# Residue replacements in a nanobody against a DUF6950 domain-containing protein

The target was a DUF6950 domain-containing protein from Alphaproteobacteria: MSRADRLRVFLSRLEGKPVIWGRDDCSAAPALWWSEETGIPVRLPVYSSKEEADAIRNRMGGLSEAWQQIADQVGAVERFWTLQNPPEAGDVGIVRTRLYGEIGGICGAGGILIVRKDNGGWHPFGPIREYVKVFATP

The starting nanobody, numbered sequentially along its chain, was: ELQLVESGGGLVQAGGSLTVSCAASGRTESILIMGWSRQAPGKERELVAVIFSNGDTSYADTVKGRFTISRDNAKNTLYLQMNSLKPEDTAMYYCAAELWDWRNPVYWGQGTQVTVSG

A model of the two together, with the target as the first chain:
Amino acid sequence: MSRADRLRVFLSRLEGKPVIWGRDDCSAAPALWWSEETGIPVRLPVYSSKEEADAIRNRMGGLSEAWQQIADQVGAVERFWTLQNPPEAGDVGIVRTRLYGEIGGICGAGGILIVRKDNGGWHPFGPIREYVKVFATP
Amino acid sequence: ELQLVESGGGLVQAGGSLTVSCAASGRTESILIMGWSRQAPGKERELVAVIFSNGDTSYADTVKGRFTISRDNAKNTLYLQMNSLKPEDTAMYYCAAELWDWRNPVYWGQGTQVTVSG
Repeated sequence: MSRADRLRVFLSRLEGKPVIWGRDDCSAAPALWWSEETGIPVRLPVYSSKEEADAIRNRMGGLSEAWQQIADQVGAVERFWTLQNPPEAGDVGIVRTRLYGEIGGICGAGGILIVRKDNGGWHPFGPIREYVKVFATP
Repeated sequence: ELQLVESGGGLVQAGGSLTVSCAASGRTESILIMGWSRQAPGKERELVAVIFSNGDTSYADTVKGRFTISRDNAKNTLYLQMNSLKPEDTAMYYCAAELWDWRNPVYWGQGTQVTVSG
């Protein structure tokens, strides 16, 4: 089974299901995917609500800082990218929205960020022109 | 095409309350984020409140605890409830929207004037 097939199965498994905070919410789902695809355990901060997630993110200095600290612990490395050579499908990334701030997702083909929605499901975001962080999924 | 139309501005006494509204029409299912910005005379436009499509909100420090952003998805209307108003809140208030498809710009309304006297 290819990485593309495994990603499709992963996305489909969560489709239409309300998020479980601390496990597959919008911030956690990319880490869950990375962990399943690599076989490397990822230990996330413990939280069970949006409010707790927000507090942890703020305490850690923001979403990108939180992801960087987790990446350092598991040995995840940043991937170089350009507009002509965007992140690989299956990488995980953070982008800064124009009005809200940082959001995380799973990179799709062609500069798309696949974003987990709280009501269940996924939405393509992009095309992305600038990433705050991209971590490779080896 | 997405259109944003503000209303509800006016003159209010310091300490009072006012709600401004933004009616969205067109591509409303494509909206990722909506928000309110304001611009006082001689100052740069500043973002005061945003609401993400999942209901998450964020506020400027200058309005936290006094302003509440909300969205009625059935009516495609964004609200900003402003309490404990101060003369410093006097500004033109603009509705803004960011779409999931980044080929589109941020969309802005024409603005509604809020004037706080006293």

Structures and outcomes alike were computed rather than measured, each ranking being a prediction from a modelled interface.

(1) The variant F52I, W102V, V106E ranked lower than the starting design, the initial baseline. In CDR3, W102 had lain against target R96, R98, F125, G126 and I128 and formed backbone hydrogen bonds, whereas the much smaller valine only grazed the surface. E106 kept contact with target R98 but lost L99, and I52 still met target Y100. Reduced nonpolar packing was a plausible cause.

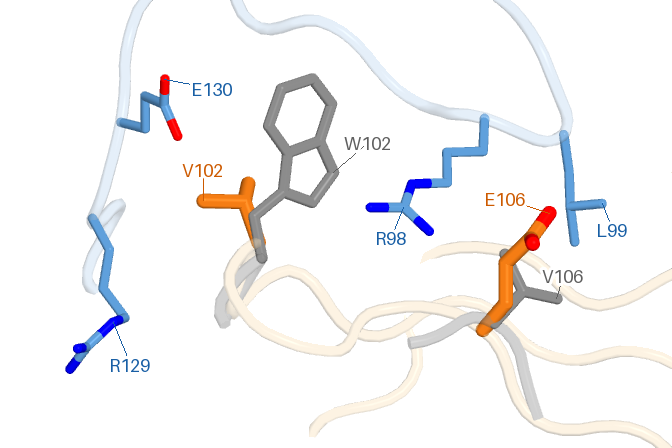
W102V and V106E near target R98, L99, R129 and E130, with old side chains gray, new ones orange and target residues blue. Dashes in these pictures mark polar contacts in a single prediction; a bond that most other predictions lack is treated as absent in the text.

(2) With V50Y and P105L, the design ranked far lower. V50 in CDR2 had rested against target Y100, while P105 had only brushed target R98. The variant could not be placed reliably on the target, so crowding by the larger tyrosine remained a conjecture.

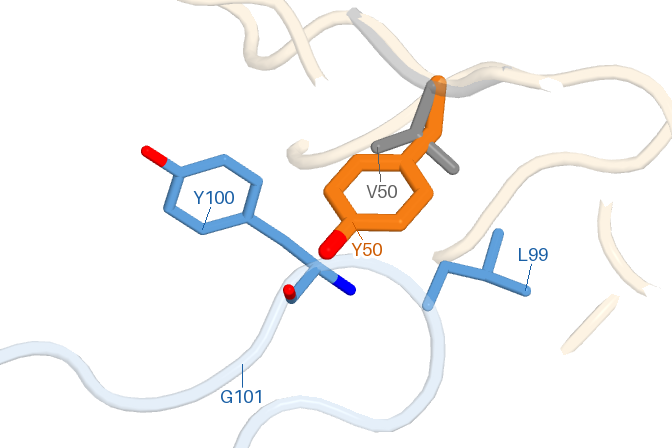
V50Y superimposed on the baseline pose, beside target L99, Y100 and G101.

(3) V50M with F52D also ranked far lower. Both original residues had contacted target Y100, and no dependable binding geometry emerged without them. A charged aspartate would be expected to suit that aromatic ring poorly, although its effect was not separated from the methionine's.

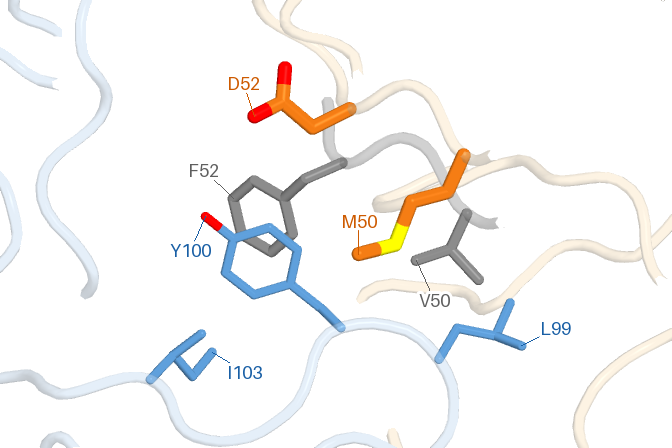
F52D and V50M with target L99, Y100 and I103.

(4) Combining I33W, F52L and W102Q gave a far lower ranking. W33 additionally reached target Y100, and L52 reached target I103. Q102 hydrogen-bonded to the backbone of target R129 and E130 but gave up the tryptophan's packing against R96, R98, F125 and G126. The new contacts apparently did not make up for those lost.

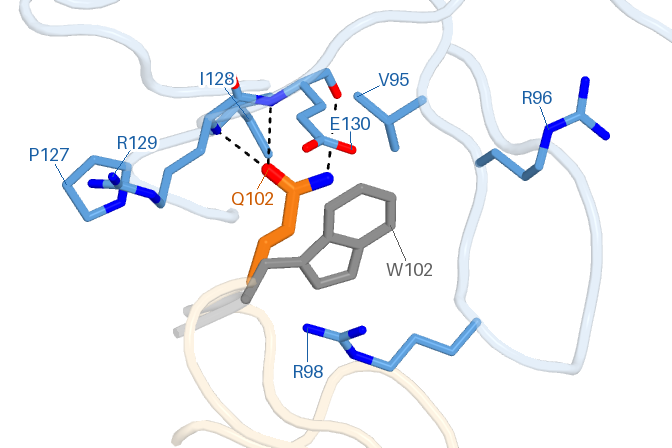
W102Q among target R96, R98, I128, R129 and E130.

(5) The pair D56I and W102Q ranked far below the baseline. The nanobody shifted, with I56 meeting target H123 and F125 where aspartate had met K50. Q102 bonded to the backbone of target E130 but again lacked the tryptophan's broad packing. Either replacement could have caused the shift.

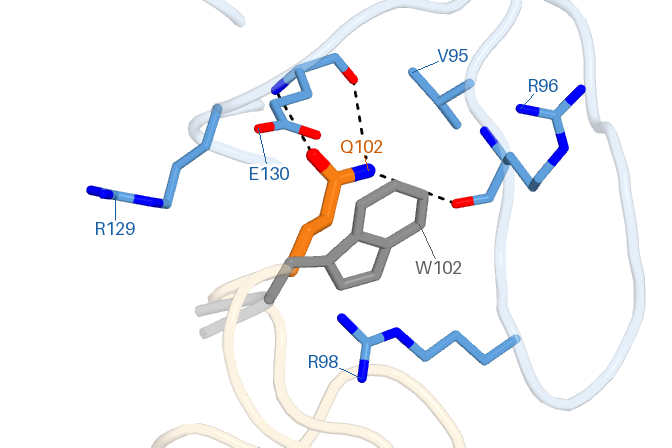
W102Q with target R96, R98, R129 and E130.

(6) E98L and W100N together ranked far lower. E98 had hydrogen-bonded to the backbone of target R98 and L99, and W100 had covered target V115, H123 and F125. Leucine cannot form such side-chain bonds and asparagine offers little nonpolar surface, which may explain why no reliable complex was obtained.

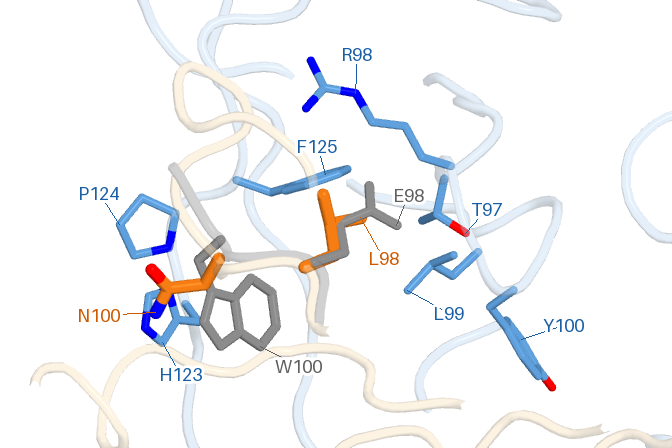
W100N and E98L superimposed on the baseline pose, near target R98, L99, H123 and F125.

(7) A far lower ranking also followed F52N with W100L. These replacements removed the aromatic rings facing target Y100 and the target's H123 and F125, respectively, and the nanobody's placement became uncertain. Keeping position 100 hydrophobic was not enough in this combination.

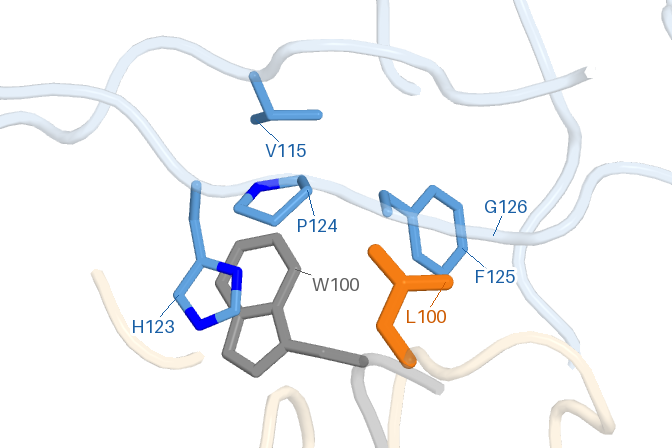
W100L superimposed on the baseline pose, near target V115, H123 and F125.

(8) The variant V50I, V106T ranked far lower. I50 still touched target Y100, while T106 retained target L99 but lost R98. Elsewhere, N54 parted from target D118 and W100 from target V115. These modest changes did not fully explain so large a fall.

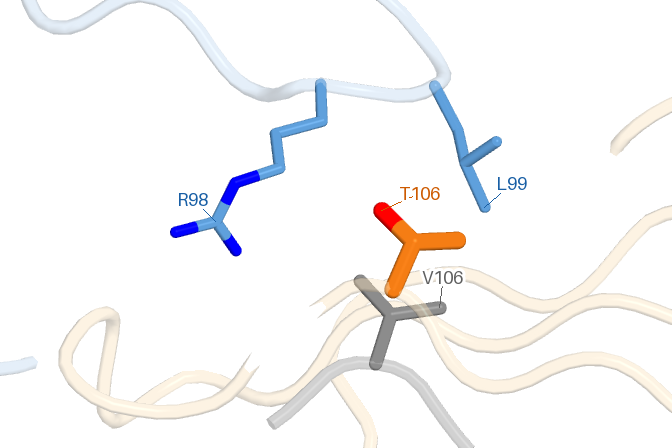
V106T beside target R98 and L99.

(9) Introducing N54D and D101Y lowered the ranking. N54 had hydrogen-bonded to target D118; the aspartate instead lay against target K117 and H123, perhaps because like charges repel. Y101 found no lasting contact, and W100 lost its backbone hydrogen bond with target G126.

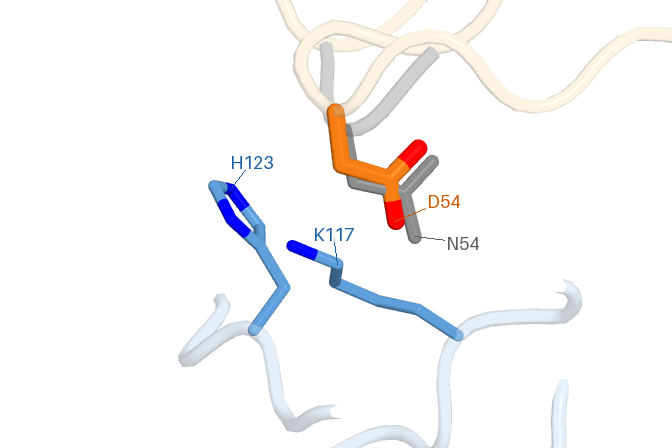
N54D beside target K117 and H123.

(10) The variant N54G, D56N, R103G ranked higher and became the baseline. D56 had placed a negative charge near target D118, whereas neutral N56 hydrogen-bonded to the backbone of target R116 and D118. The glycines gave up contacts with target D118 and P127, while S53 gained a hydrogen bond to target H123 and W100 moved toward target G126 and P127. Relief of charge repulsion was a reasonable explanation, though no replacement was tested alone.

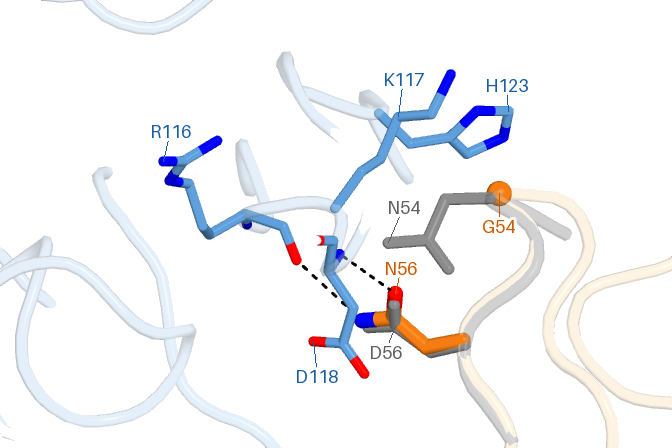
D56N and N54G with target R116, K117, D118 and H123.

(11) L32I with N104F ranked lower than this new baseline. In CDR1, I32 kept target F125 but lost T97, and F104, like the asparagine before it, scarcely reached target R98. Contacts were gained elsewhere, including W108 with target L99, so the interface offered no clear reason for the decline.

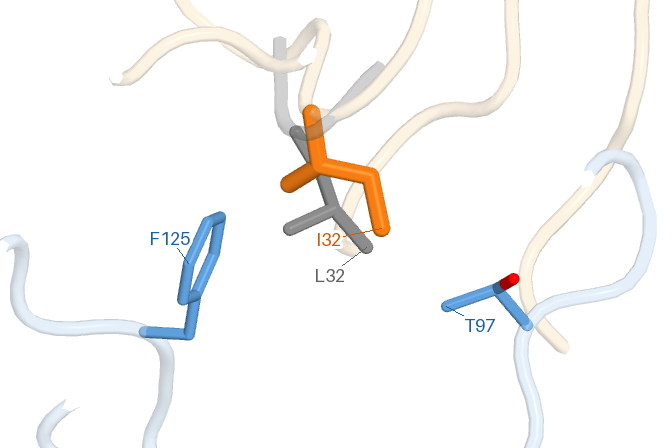
L32I beside target T97 and F125.

(12) With E29F, I33L and G54N, the design ranked far lower. None of the new residues held a stable contact, although I33 had rested on target T97 and L99. The nanobody moved, separating L32 from target F125 and breaking the bond between S53 and target H123. Isoleucine's shape may have helped to seat CDR1.

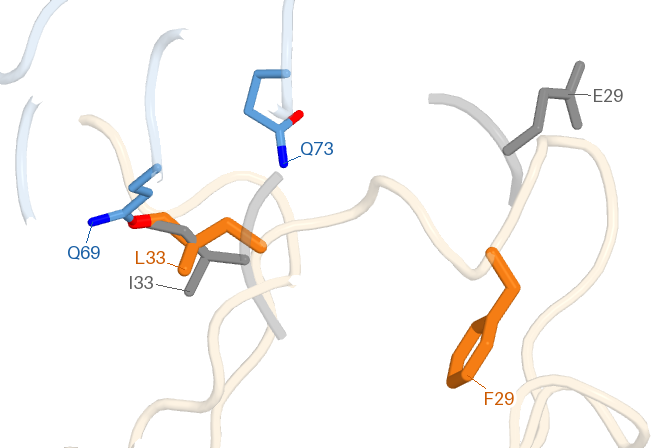
I33L and E29F with target Q69 and Q73.

(13) The replacements I33M and V50M ranked lower. Both methionines preserved the earlier contacts, and M33 added target Y100, but S53 lost its hydrogen bond to target H123. Long, flexible side chains possibly fitted around target L99 and Y100 less well than the compact originals.

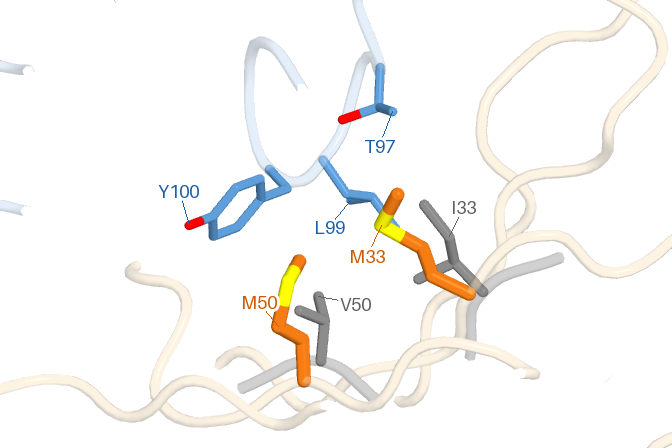
I33M and V50M around target T97, L99 and Y100.

(14) Pairing L32I with P105T ranked higher, and both were carried forward. I32 again kept target F125 and lost T97, while T105 had no persistent target contact. Elsewhere, F52 gained target F125, W108 gained target L99, and W100 exchanged target G126 and P127 for I128. Since variant 11 shared L32I, the difference between them lay at positions 104 and 105; removing proline may have let CDR3 settle differently.

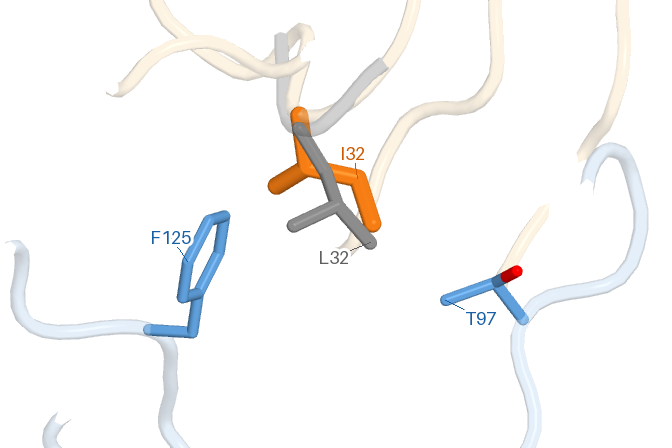
L32I with target T97 and F125.

(15) N56G with W102R ranked far lower. Glycine lost the asparagine's hydrogen bonds to the backbone of target R116 and D118, and a salt bridge between nanobody K64 and target D54 disappeared. In this baseline W102 only skimmed target R129, and R102 held no steady contact, which pointed to position 56 as the likelier cause.

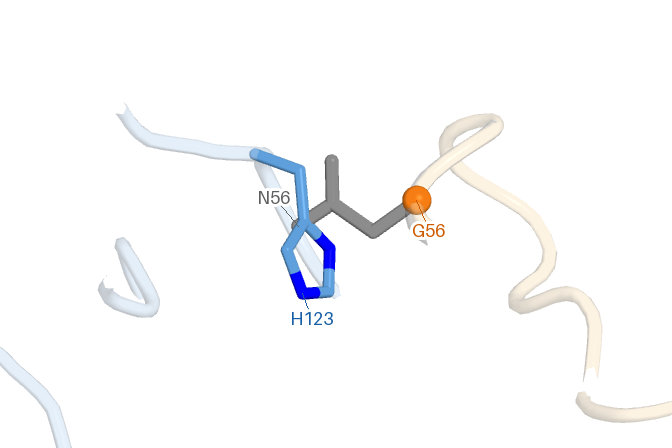
N56G near target H123.

(16) The variant S58R, W102R ranked higher and became the baseline. Serine had touched only target Y100; the longer R58 kept that contact, formed a salt bridge with target D118 and lay against target K50 despite their like charges. Framework L47 also reached target Y100. R102 hardly touched the target and had also appeared in variant 15, so the salt bridge seemed the better explanation.

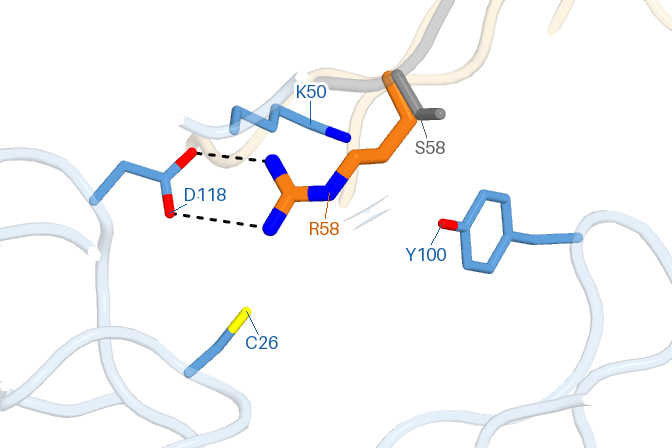
S58R among target C26, K50, Y100 and D118.

(17) N56D together with R58S ranked far lower. Serine forfeited the salt bridge to target D118, while D56 put a negative charge back beside it and lost the bond to the backbone of target R116. W100 also left target F125. The result was consistent with a preference for neutral or positive partners around target D118.

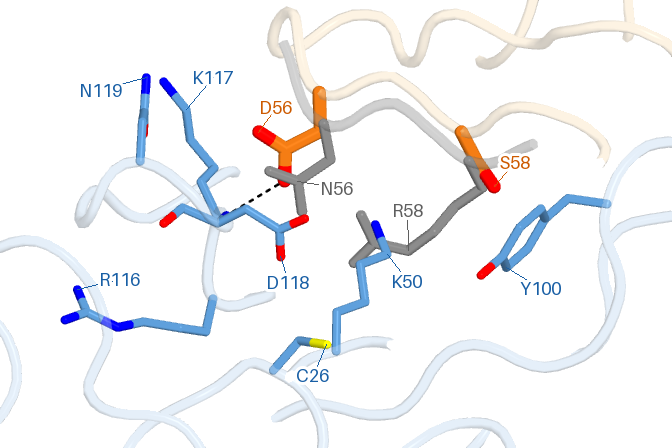
N56D and R58S near target K50, Y100, R116, K117 and D118.

The best design was variant 16, which carried L32I, N54G, D56N, S58R, W102R, R103G and P105T. It ranked far higher than the start and had a confidently predicted interface. Its sequence was: ELQLVESGGGLVQAGGSLTVSCAASGRTESIIIMGWSRQAPGKERELVAVIFSGGNTRYADTVKGRFTISRDNAKNTLYLQMNSLKPEDTAMYYCAAELWDRGNTVYWGQGTQVTVSG

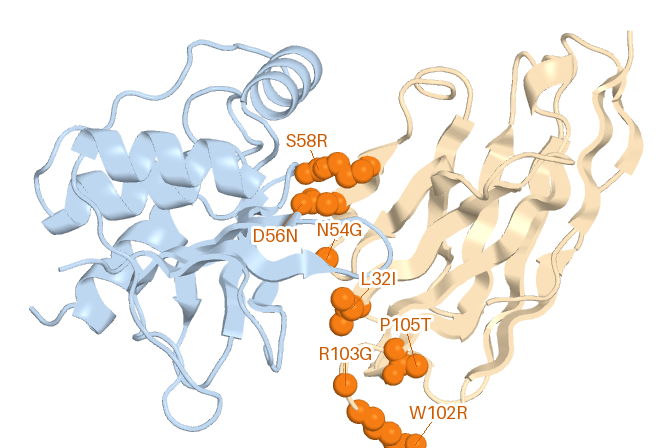
The final complex, with the target pale blue, the nanobody pale orange and side chains differing from the start as orange spheres.

Overall, the predictions favored nonpolar cover for the target's T97 to Y100 stretch, supplied by compact I33, V50, A96 and V106, aromatic F52, and framework L47 and W108, with E98 hydrogen-bonding to that stretch's backbone. Target F125 was likewise met by the nanobody's hydrophobic I32, F52 and W100. Around target R116 to D118 and H123, they favored polar partners: hydrogen bonds from S53 and neutral N56, and a long, positive side chain at position 58.

The predictions disfavored acidic residues near target D118, larger side chains at nanobody positions 33 and 50, and loss of the aromatic rings at 52 and 100. Position 102 depended on context, since its tryptophan packed broadly at the start but was replaceable once those contacts had gone. Because every variant combined replacements, these preferences for individual positions remained inferences.